# Stepwise mutation of an antibody Fv against a fungal CFEM domain

The starting design is an antibody Fv set against a CFEM domain-containing protein from leotiomyceta. Structures and outcomes are all computed, and none is measured in a laboratory.

Target sequence: MKFSTTMIAIAAAGLASAQLPNVPRCSINCFVSALTSDGCSQLLDFKCHCQKPELVTTITPCVEAACGYNDRVSVSNIVVAQCSSAGHPIDIPPVATKA

Starting design: VH: QVQLQESGPGLVKPSETLSLTCTVSGGSLSSLLVSWGWIRQPPGKGLEWIGSILLPRFTEYNPSLKSRVTISVDTSKNQFSLKMNSMTAADTAVYYCARASLVVSDDDYALTSFSSDYWGQGTLVTVSS VL: QSALTQPPSVSGAPGQRVAISCTGSSASSGGNPLVHWYQQLPRTAPKLLIYGNSKRPSGVPDRFSGSQSGTSASLVITGLQPEDEADYFCQSSGNLSLPLVFGTGTKVTVL

Computed backbone of the complex, before any changes:
Amino acid sequence: MKFSTTMIAIAAAGLASAQLPNVPRCSINCFVSALTSDGCSQLLDFKCHCQKPELVTTITPCVEAACGYNDRVSVSNIVVAQCSSAGHPIDIPPVATKA
Amino acid sequence: QVQLQESGPGLVKPSETLSLTCTVSGGSLSSLLVSWGWIRQPPGKGLEWIGSILLPRFTEYNPSLKSRVTISVDTSKNQFSLKMNSMTAADTAVYYCARASLVVSDDDYALTSFSSDYWGQGTLVTVSS
Amino acid sequence: QSALTQPPSVSGAPGQRVAISCTGSSASSGGNPLVHWYQQLPRTAPKLLIYGNSKRPSGVPDRFSGSQSGTSASLVITGLQPEDEADYFCQSSGNLSLPLVFGTGTKVTVL
Repeated sequence: MKFSTTMIAIAAAGLASAQLPNVPRCSINCFVSALTSDGCSQLLDFKCHCQKPELVTTITPCVEAACGYNDRVSVSNIVVAQCSSAGHPIDIPPVATKA
Repeated sequence: QVQLQESGPGLVKPSETLSLTCTVSGGSLSSLLVSWGWIRQPPGKGLEWIGSILLPRFTEYNPSLKSRVTISVDTSKNQFSLKMNSMTAADTAVYYCARASLVVSDDDYALTSFSSDYWGQGTLVTVSS
Repeated sequence: QSALTQPPSVSGAPGQRVAISCTGSSASSGGNPLVHWYQQLPRTAPKLLIYGNSKRPSGVPDRFSGSQSGTSASLVITGLQPEDEADYFCQSSGNLSLPLVFGTGTKVTVL
């Protein structure tokens, strides 16, 4: 019976696509704050989040306060990739080049 | 401490709607980084996640049940509820409400995972004519 | 349904060690390698036993321990006691993901 592989893969892919990749530990609260405060109805709905200015305007100052340079670059790359995958690419200002 | 208590009917007729309420005491539904959920266990079987809500509005449901399940919240009563339509004998189970907290790993690039740290005592719902 | 596989049963004599495996906790199964364990005594609700792979909530004896390696997690009970006779479930979720993924459950019998 092949339906189990296809149906499980669709459900697992849906659940997997509704996950955030590993993020710097310093940024966890920044993501929670940004994703819960922008009016989107699903916590990991990046199709919605990536259309909200709150995603960048909340996350950026939070990671600047909580994370070092390399981790801020990682957060920026993760957000850009998530929004590109969601079909709503965004621009994020460059992170300062010094760690 | 946080305590959860299920309430609702123990017997539901086939095709009817199950309605259960979970009353939370010793803590607020509006706590950050916690979700509130329903889990069921058919007699002698394992645990099946039904759905969860992270306030104020983030709901997720088990895809196999999604078409007939709704979770709602009444913050003024510190309660959340389960409505499940079109009940059948296969839905006979003990129904639990639970709080889940976000656990964060110690690594520099952290994993997170929800853990159900408080459970109600469970209520048996039998679907029978 | 459940994406995490556990043995259906394990048994041991009092004082012995038993181990319960939990496999399939990858992101493709709806969870991740950060695994939690529940003890369900007969006719009671599950209770959190181990969280974050290896951490014990207050009140859980240190004869219960957890670990994770690769795609598998393990719960170990040392010094097995009659009151440990229960069902044990593993569980995970994805990062910031509300859906919970439970294991198939293991009955521990004390001989």

Numbering runs sequentially along each chain. Heavy-chain CDR-H3 lies along target N22 to R25, while CDR-H2 covers target T36 and S41 to L43. Light-chain CDR-L3 meets target L20, N22 and V32. Each step is compared with the baseline, the best design so far.

## Step 1: heavy-chain F58Y, D108E and A110L

Heavy-chain F58 packs against target T36 and S41 to L43. The backbones of heavy-chain D108 and A110 hydrogen-bond to those of target R25 and V23, respectively. Predicted affinity decreases sharply, and no reliable pose emerges. Leucine may crowd the close backbone pairing, although no mutation is isolated.

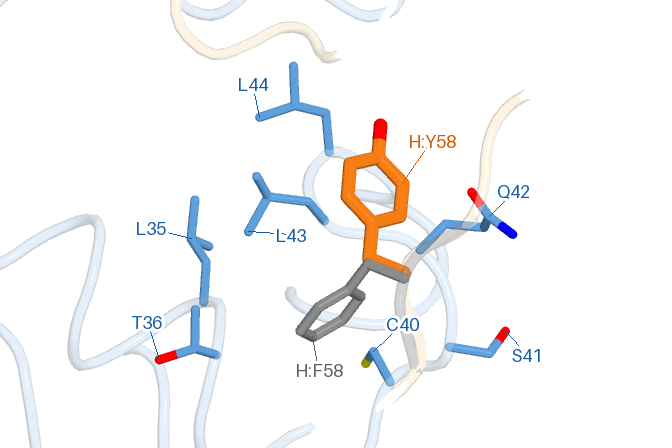
Heavy-chain F58Y overlaid on the earlier pose near target T36 and S41 to L43, with the old side chain gray, the new one orange and target residues blue. The close-ups each come from a single predicted structure, whose polar contacts are dashed; a bond that most other predictions lack is treated as absent in the text.

## Step 2: heavy-chain D107Y, light-chain A27N and N95V

Heavy-chain D107 grazes target R25, and light-chain A27 has no stable contact. Light-chain N95 hydrogen-bonds to target N22 and the L20 backbone. The variant ranks far worse and cannot be placed with confidence. Valine cannot make side-chain hydrogen bonds, which may contribute.

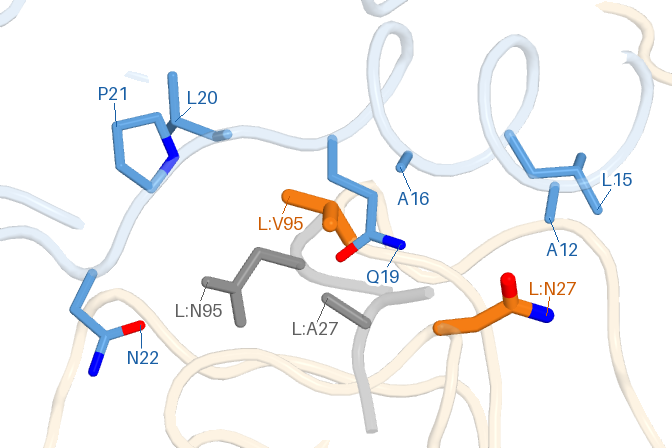
Light-chain N95V and A27N overlaid on the earlier pose near target Q19 to N22.

## Step 3: heavy-chain T59Q, light-chain N95T and P99E

Heavy-chain T59 brushes target Q42, light-chain N95 bonds to target L20 and N22, and light-chain P99 lacks a lasting contact. Computed binding goes down, with an uncertain pose. Threonine is polar but may be too short to replace the asparagine amide.

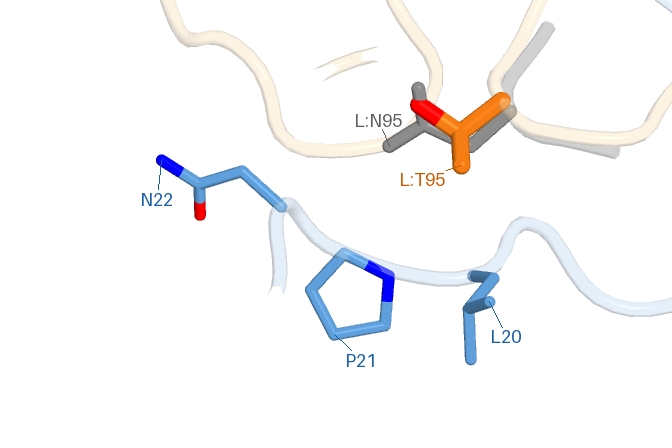
Light-chain N95T beside target L20, P21 and N22.

## Step 4: heavy-chain L33F and D107L, light-chain G94N

Heavy-chain L33 rests on target V32. Heavy-chain D107 and light-chain G94 only skim target R25 and Q19, respectively. Predicted binding is much weaker, and without a dependable pose the cause stays open.

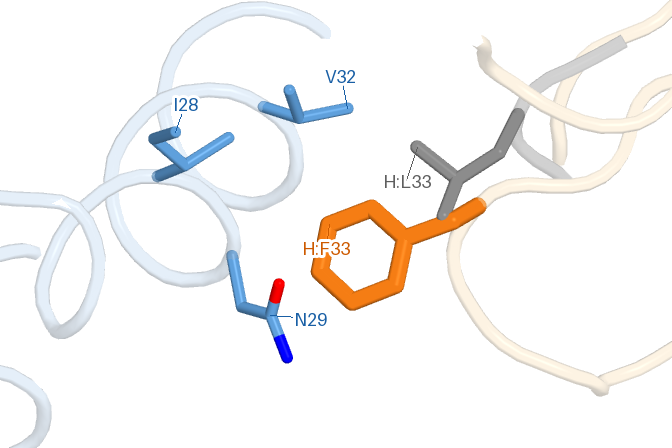
Heavy-chain L33F near target I28, N29 and V32.

## Step 5: heavy-chain L33P, light-chain S28R and G94L

Heavy-chain L33 contacts target V32, light-chain G94 grazes target Q19, and light-chain S28 has no regular partner. This combination ranks far worse and yields no trustworthy pose. Introducing proline or removing glycine could distort the loops.

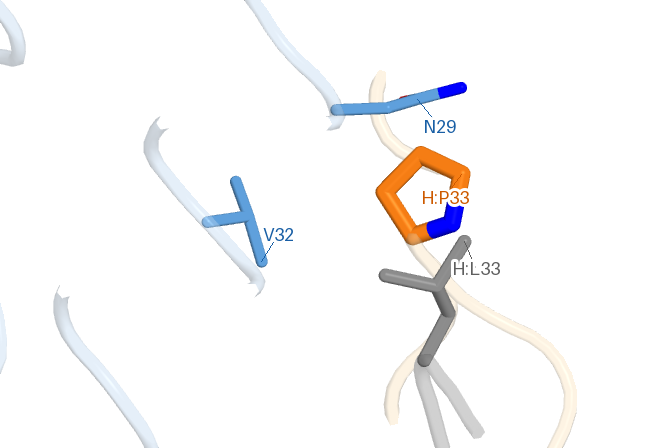
Heavy-chain L33P near target N29 and V32.

## Step 6: heavy-chain F58H, light-chain S28T and G30D

Heavy-chain F58 covers target T36 and S41 to L43, while light-chain S28 and G30 make no consistent contact. Predicted affinity is essentially unchanged, so the starting design remains the baseline.

Heavy-chain H58 keeps the packing and hydrogen-bonds to the backbone of target L35 and C40. Light-chain D30 bonds to target N22, but light-chain N95 loses that partner and light-chain L96 leaves target V32. Gains and losses may cancel.

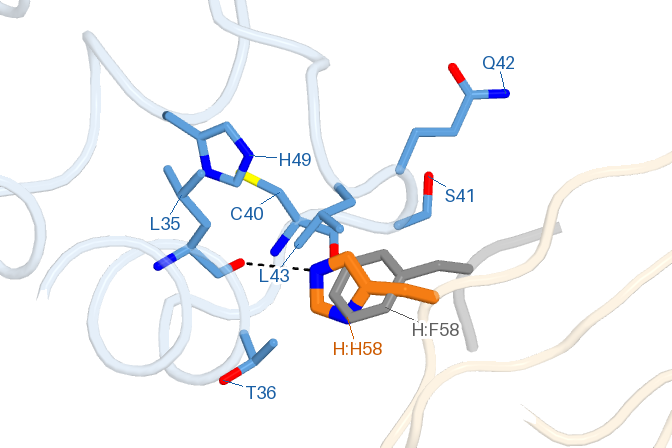
Heavy-chain F58H among target L35, T36 and C40 to L43.

## Step 7: heavy-chain L54I, S105R and A110S

Heavy-chain L54 touches target L43, and heavy-chain S105 bonds through its backbone to target R25. Heavy-chain A110 pairs with target V23 and packs against R25. Computed binding drops steeply, leaving the pose unresolved. Repulsion between the new arginine and target R25 is one possibility.

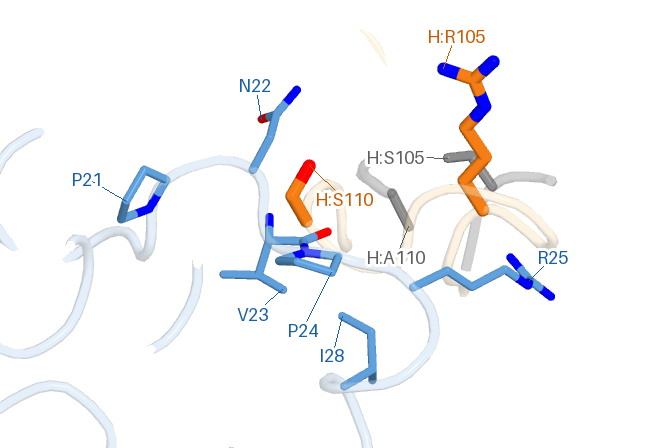
Heavy-chain A110S and S105R overlaid on the earlier pose near target V23 to R25 and I28.

## Step 8: heavy-chain F58M, E60L and D108W

Heavy-chain F58 lies on target T36 and S41 to L43, heavy-chain E60 brushes target Q42, and heavy-chain D108 pairs with the target R25 backbone. The design ranks much worse and has no convincing pose. Losing the flat ring at 58 or adding bulk at 108 could be responsible.

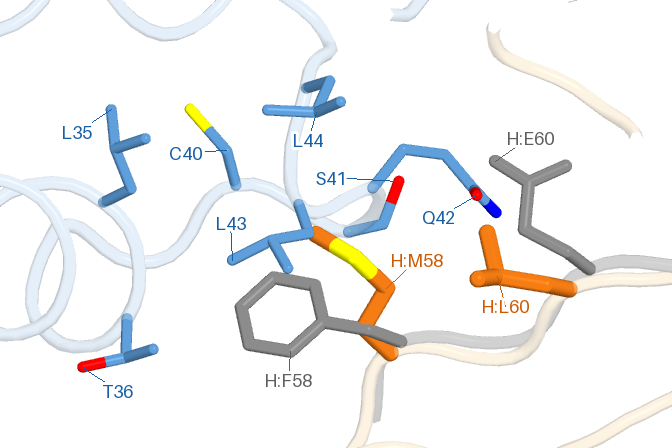
Heavy-chain F58M and E60L overlaid on the earlier pose near target T36 and S41 to L44.

## Step 9: heavy-chain R57W and Y109Q, light-chain S97F

Heavy-chain Y109 packs along target N22 to P24 and hydrogen-bonds to S74. Heavy-chain R57 skims target T36 and G39 to S41, and light-chain S97 grazes target A18 and L44. Predicted affinity decreases greatly, with no secure placement. Glutamine may not replace the tyrosine's broad packing surface.

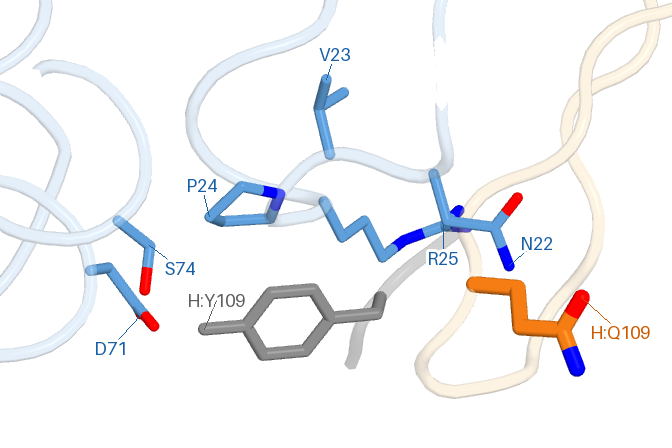
Heavy-chain Y109Q overlaid on the earlier pose near target N22 to R25 and S74.

## Step 10: heavy-chain S105E, light-chain A27N and S97M

The heavy-chain S105 backbone bonds to target R25. Light-chain S97 lightly meets target A18 and L44, while light-chain A27 has no steady partner. Predicted binding is far weaker. The pose is too uncertain to suggest why.

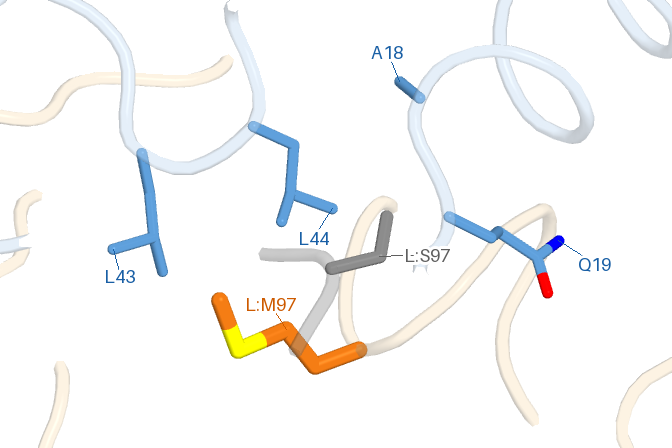
Light-chain S97M overlaid on the earlier pose near target A18, Q19, L43 and L44.

## Step 11: heavy-chain V34I, R57K and L111Q

Heavy-chain V34 has no stable contact, heavy-chain R57 skims target T36 and G39 to S41, and heavy-chain L111 packs against target N22. Computed binding goes up markedly, and all three mutations enter the baseline.

Heavy-chain I34 still lacks a partner, while K57 and Q111 only graze target S41 and N22, respectively. These contacts do not explain the gain, which might reflect loop conformation.

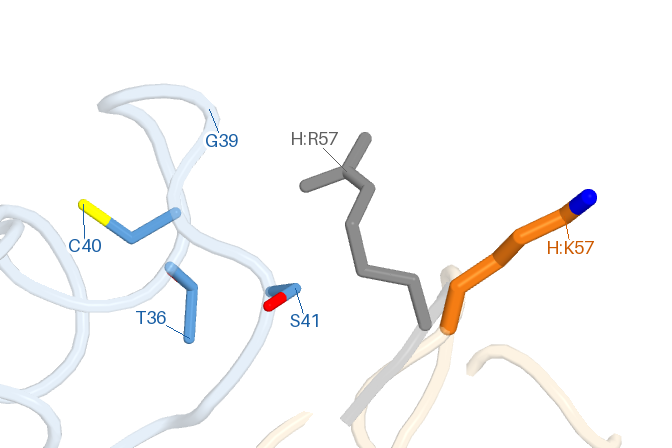
Heavy-chain R57K near target T36 and G39 to S41.

## Step 12: heavy-chain D108Y, light-chain S28D and N95L

Heavy-chain D108 pairs with the target R25 backbone, and light-chain S28 brushes target Q19. Light-chain N95 now bonds to target N22 and the backbone of L20 and P21. The variant ranks far worse, without a reliable pose. Leucine resembles asparagine in size but lacks its amide, again suggesting that those hydrogen bonds matter.

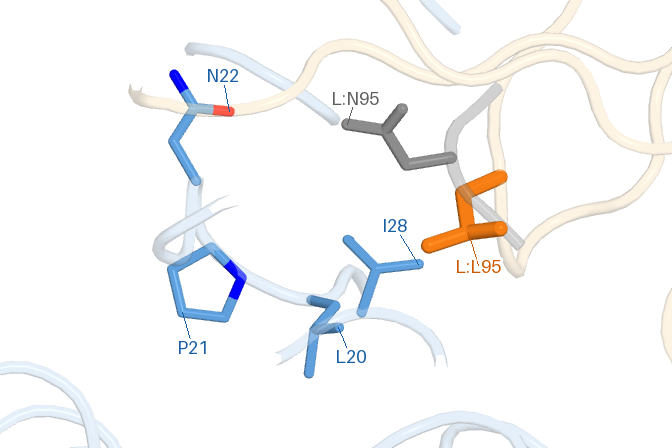
Light-chain N95L near target L20 to N22 and I28.

## Step 13: heavy-chain L32P, L33Y and T59I

Heavy-chain L32 has no lasting contact, heavy-chain L33 rests on target V32, and the heavy-chain T59 backbone bonds to target Q42. Predicted affinity increases, and these mutations are carried forward.

Heavy-chain P32 and Y33 both pack against target V32, and Y33 hydrogen-bonds to target N29, which the phenylalanine of step 4 could not do with its side chain. Heavy-chain I59 only brushes target Q42, but heavy-chain K57 and A110 gain packing against target G39 and I28, respectively. Fuller coverage of the helix probably helps, though the credit cannot be divided.

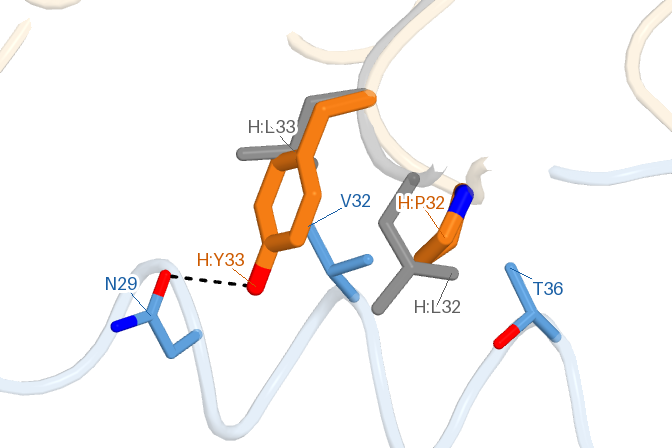
Heavy-chain L33Y and L32P beside target N29, V32 and T36.

## Step 14: heavy-chain K57Y, light-chain G30D and L96A

Heavy-chain K57 packs against target G39 and bonds to its backbone. Light-chain G30 grazes target N22, and light-chain L96 contacts target L20 and V32. Predicted binding is much weaker.

The pose shifts, with heavy-chain Y57 only skimming target S41 and light-chain A96 only skimming target S17 and A18. Light-chain N95 loses target L20. Alanine is probably too small for the hydrophobic patch, and losing the G39 bond may add to the cost.

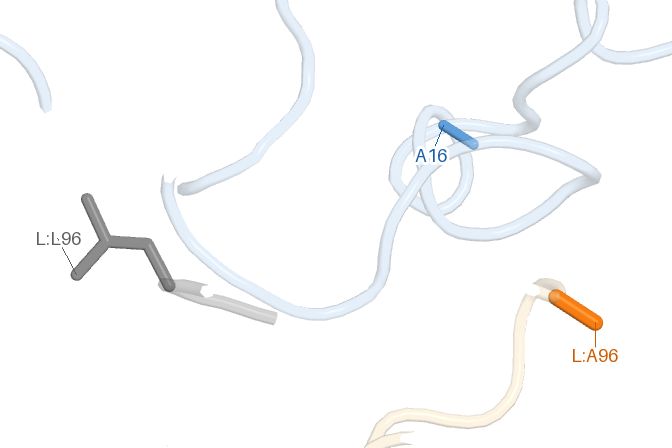
Light-chain L96A near target A16, with the old binder overlaid on the new pose.

## Step 15: heavy-chain S31N, P32K and D107E

Heavy-chain S31 has no regular partner, heavy-chain P32 lies on target V32, and heavy-chain D107 brushes target R25. The ranking is about level, and the baseline stays.

Heavy-chain K32 keeps target V32 and bonds to target S33, while the heavy-chain E107 backbone bonds to target R25. Heavy-chain K57 loses target G39, perhaps offsetting these additions.

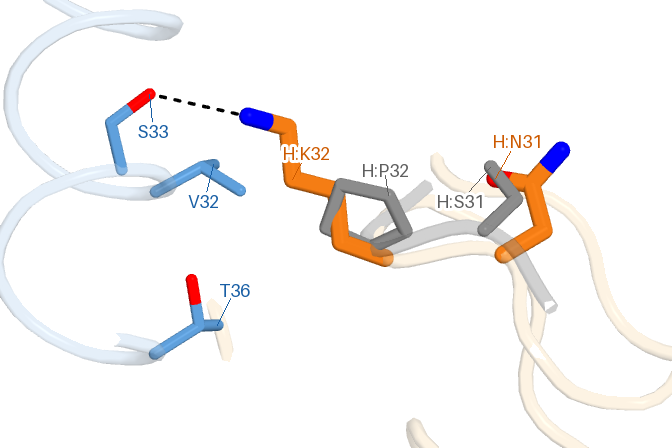
Heavy-chain P32K and S31N near target V32, S33 and T36.

## Step 16: heavy-chain S105G and Y109F, light-chain L96P

Heavy-chain S105 now only grazes target R25. Heavy-chain Y109 covers target N22 to P24 and bonds to S74, and light-chain L96 contacts target L20 and V32. Computed binding goes down sharply.

In a shifted pose, heavy-chain G105 bonds to target R25, and heavy-chain F109 keeps its packing and reaches target I78, but loses the S74 bond. Light-chain P96 makes no stable contact, and heavy-chain A110 and T112 leave target I28. The missing hydroxyl and leucine are both plausible causes.

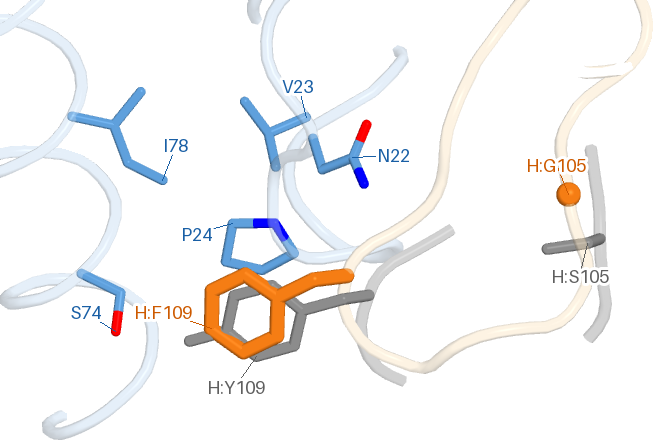
Heavy-chain Y109F and S105G near target N22 to P24, S74 and I78.

## Step 17: heavy-chain D108E, light-chain G94S and L96F

Heavy-chain D108 pairs with the target R25 backbone, light-chain G94 has no steady contact, and light-chain L96 touches target L20 and V32. Predicted affinity hardly changes, and the baseline is kept.

Heavy-chain E108 preserves the pairing but approaches the like-charged target D71. Light-chain F96 extends its packing to target I28 and F31, while heavy-chain T112 loses I28. The patch appears to accept a larger hydrophobic residue, with no net gain in this combination.

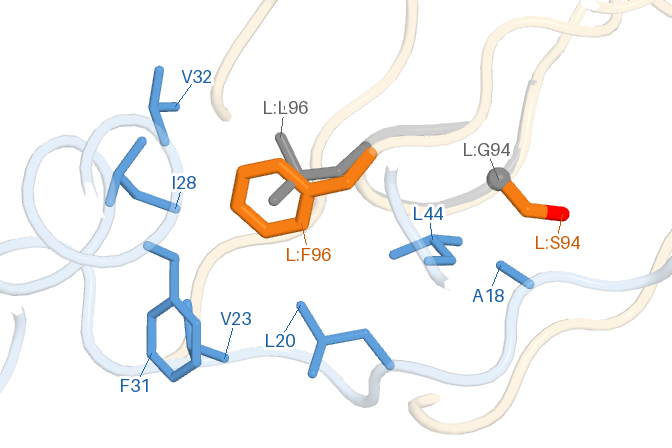
Light-chain L96F and G94S near target L20, I28, F31 and V32, with the old binder overlaid on the new pose.

## Step 18: heavy-chain Y33L, S105N and Y109R

Heavy-chain Y33 engages target N29 and V32, heavy-chain S105 grazes target R25, and heavy-chain Y109 spans target N22 to P24 and S74. The variant ranks worse.

Heavy-chain L33 loses the N29 bond, and heavy-chain P32 leaves target V32. Heavy-chain R109 forms a salt bridge with target D71 and still bonds to S74, but gives up packing against N22 and V23. The salt bridge and a backbone bond from heavy-chain N105 to target R25 apparently fail to compensate.

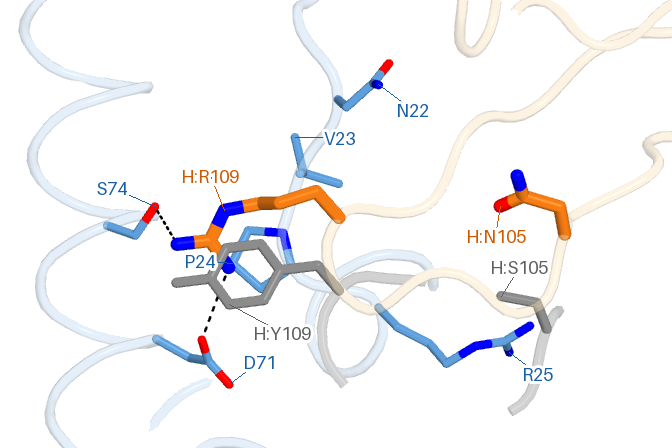
Heavy-chain Y109R and S105N near target N22 to R25, D71 and S74.

## Final design and target preferences

The best design is that of step 13, carrying heavy-chain L32P, L33Y, V34I, R57K, T59I and L111Q. It ranks far better than the start, and its predicted interface is confident.

Final design: VH: QVQLQESGPGLVKPSETLSLTCTVSGGSLSSPYISWGWIRQPPGKGLEWIGSILLPKFIEYNPSLKSRVTISVDTSKNQFSLKMNSMTAADTAVYYCARASLVVSDDDYAQTSFSSDYWGQGTLVTVSS VL: QSALTQPPSVSGAPGQRVAISCTGSSASSGGNPLVHWYQQLPRTAPKLLIYGNSKRPSGVPDRFSGSQSGTSASLVITGLQPEDEADYFCQSSGNLSLPLVFGTGTKVTVL

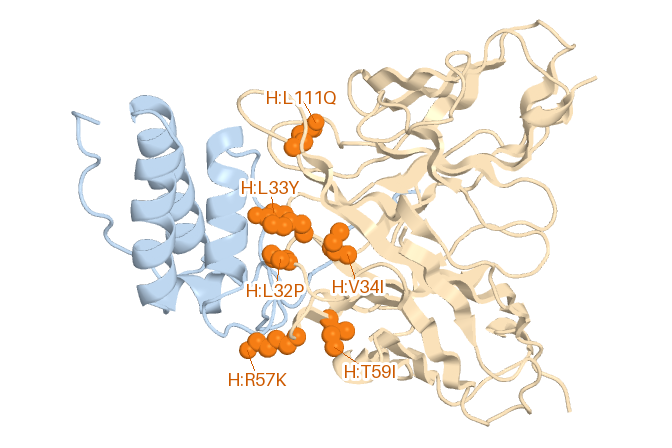
The final complex, with the target pale blue, the binder pale orange and side chains that differ from the start as orange spheres.

Because the mutations come in groups, preferences at single positions are inferences. The predictions favor backbone pairing with target V23 and R25, supplied by a small heavy-chain A110 and an acidic residue at 108. Between them, heavy-chain Y109 offers a ring for target N22 to P24 and a hydroxyl for S74. Light-chain 95 is best left as asparagine to bond with target L20 to N22, and light-chain 96 favors leucine or phenylalanine against target L20 and V32.

On the helix, the predictions favor heavy-chain Y33 for target N29 and V32, with heavy-chain V104, A110 and T112 covering target I28. The adjoining loop suits phenylalanine or histidine at heavy-chain 58 and lysine at 57, near target G39.

The predictions disfavor combinations that remove the light-chain N95 amide, shrink light-chain L96, replace heavy-chain S105, Y109 or A110, or put large aromatics at heavy-chain 57 or 108. Added hydrogen bonds and salt bridges bring no predicted benefit in the variants that also surrender existing packing.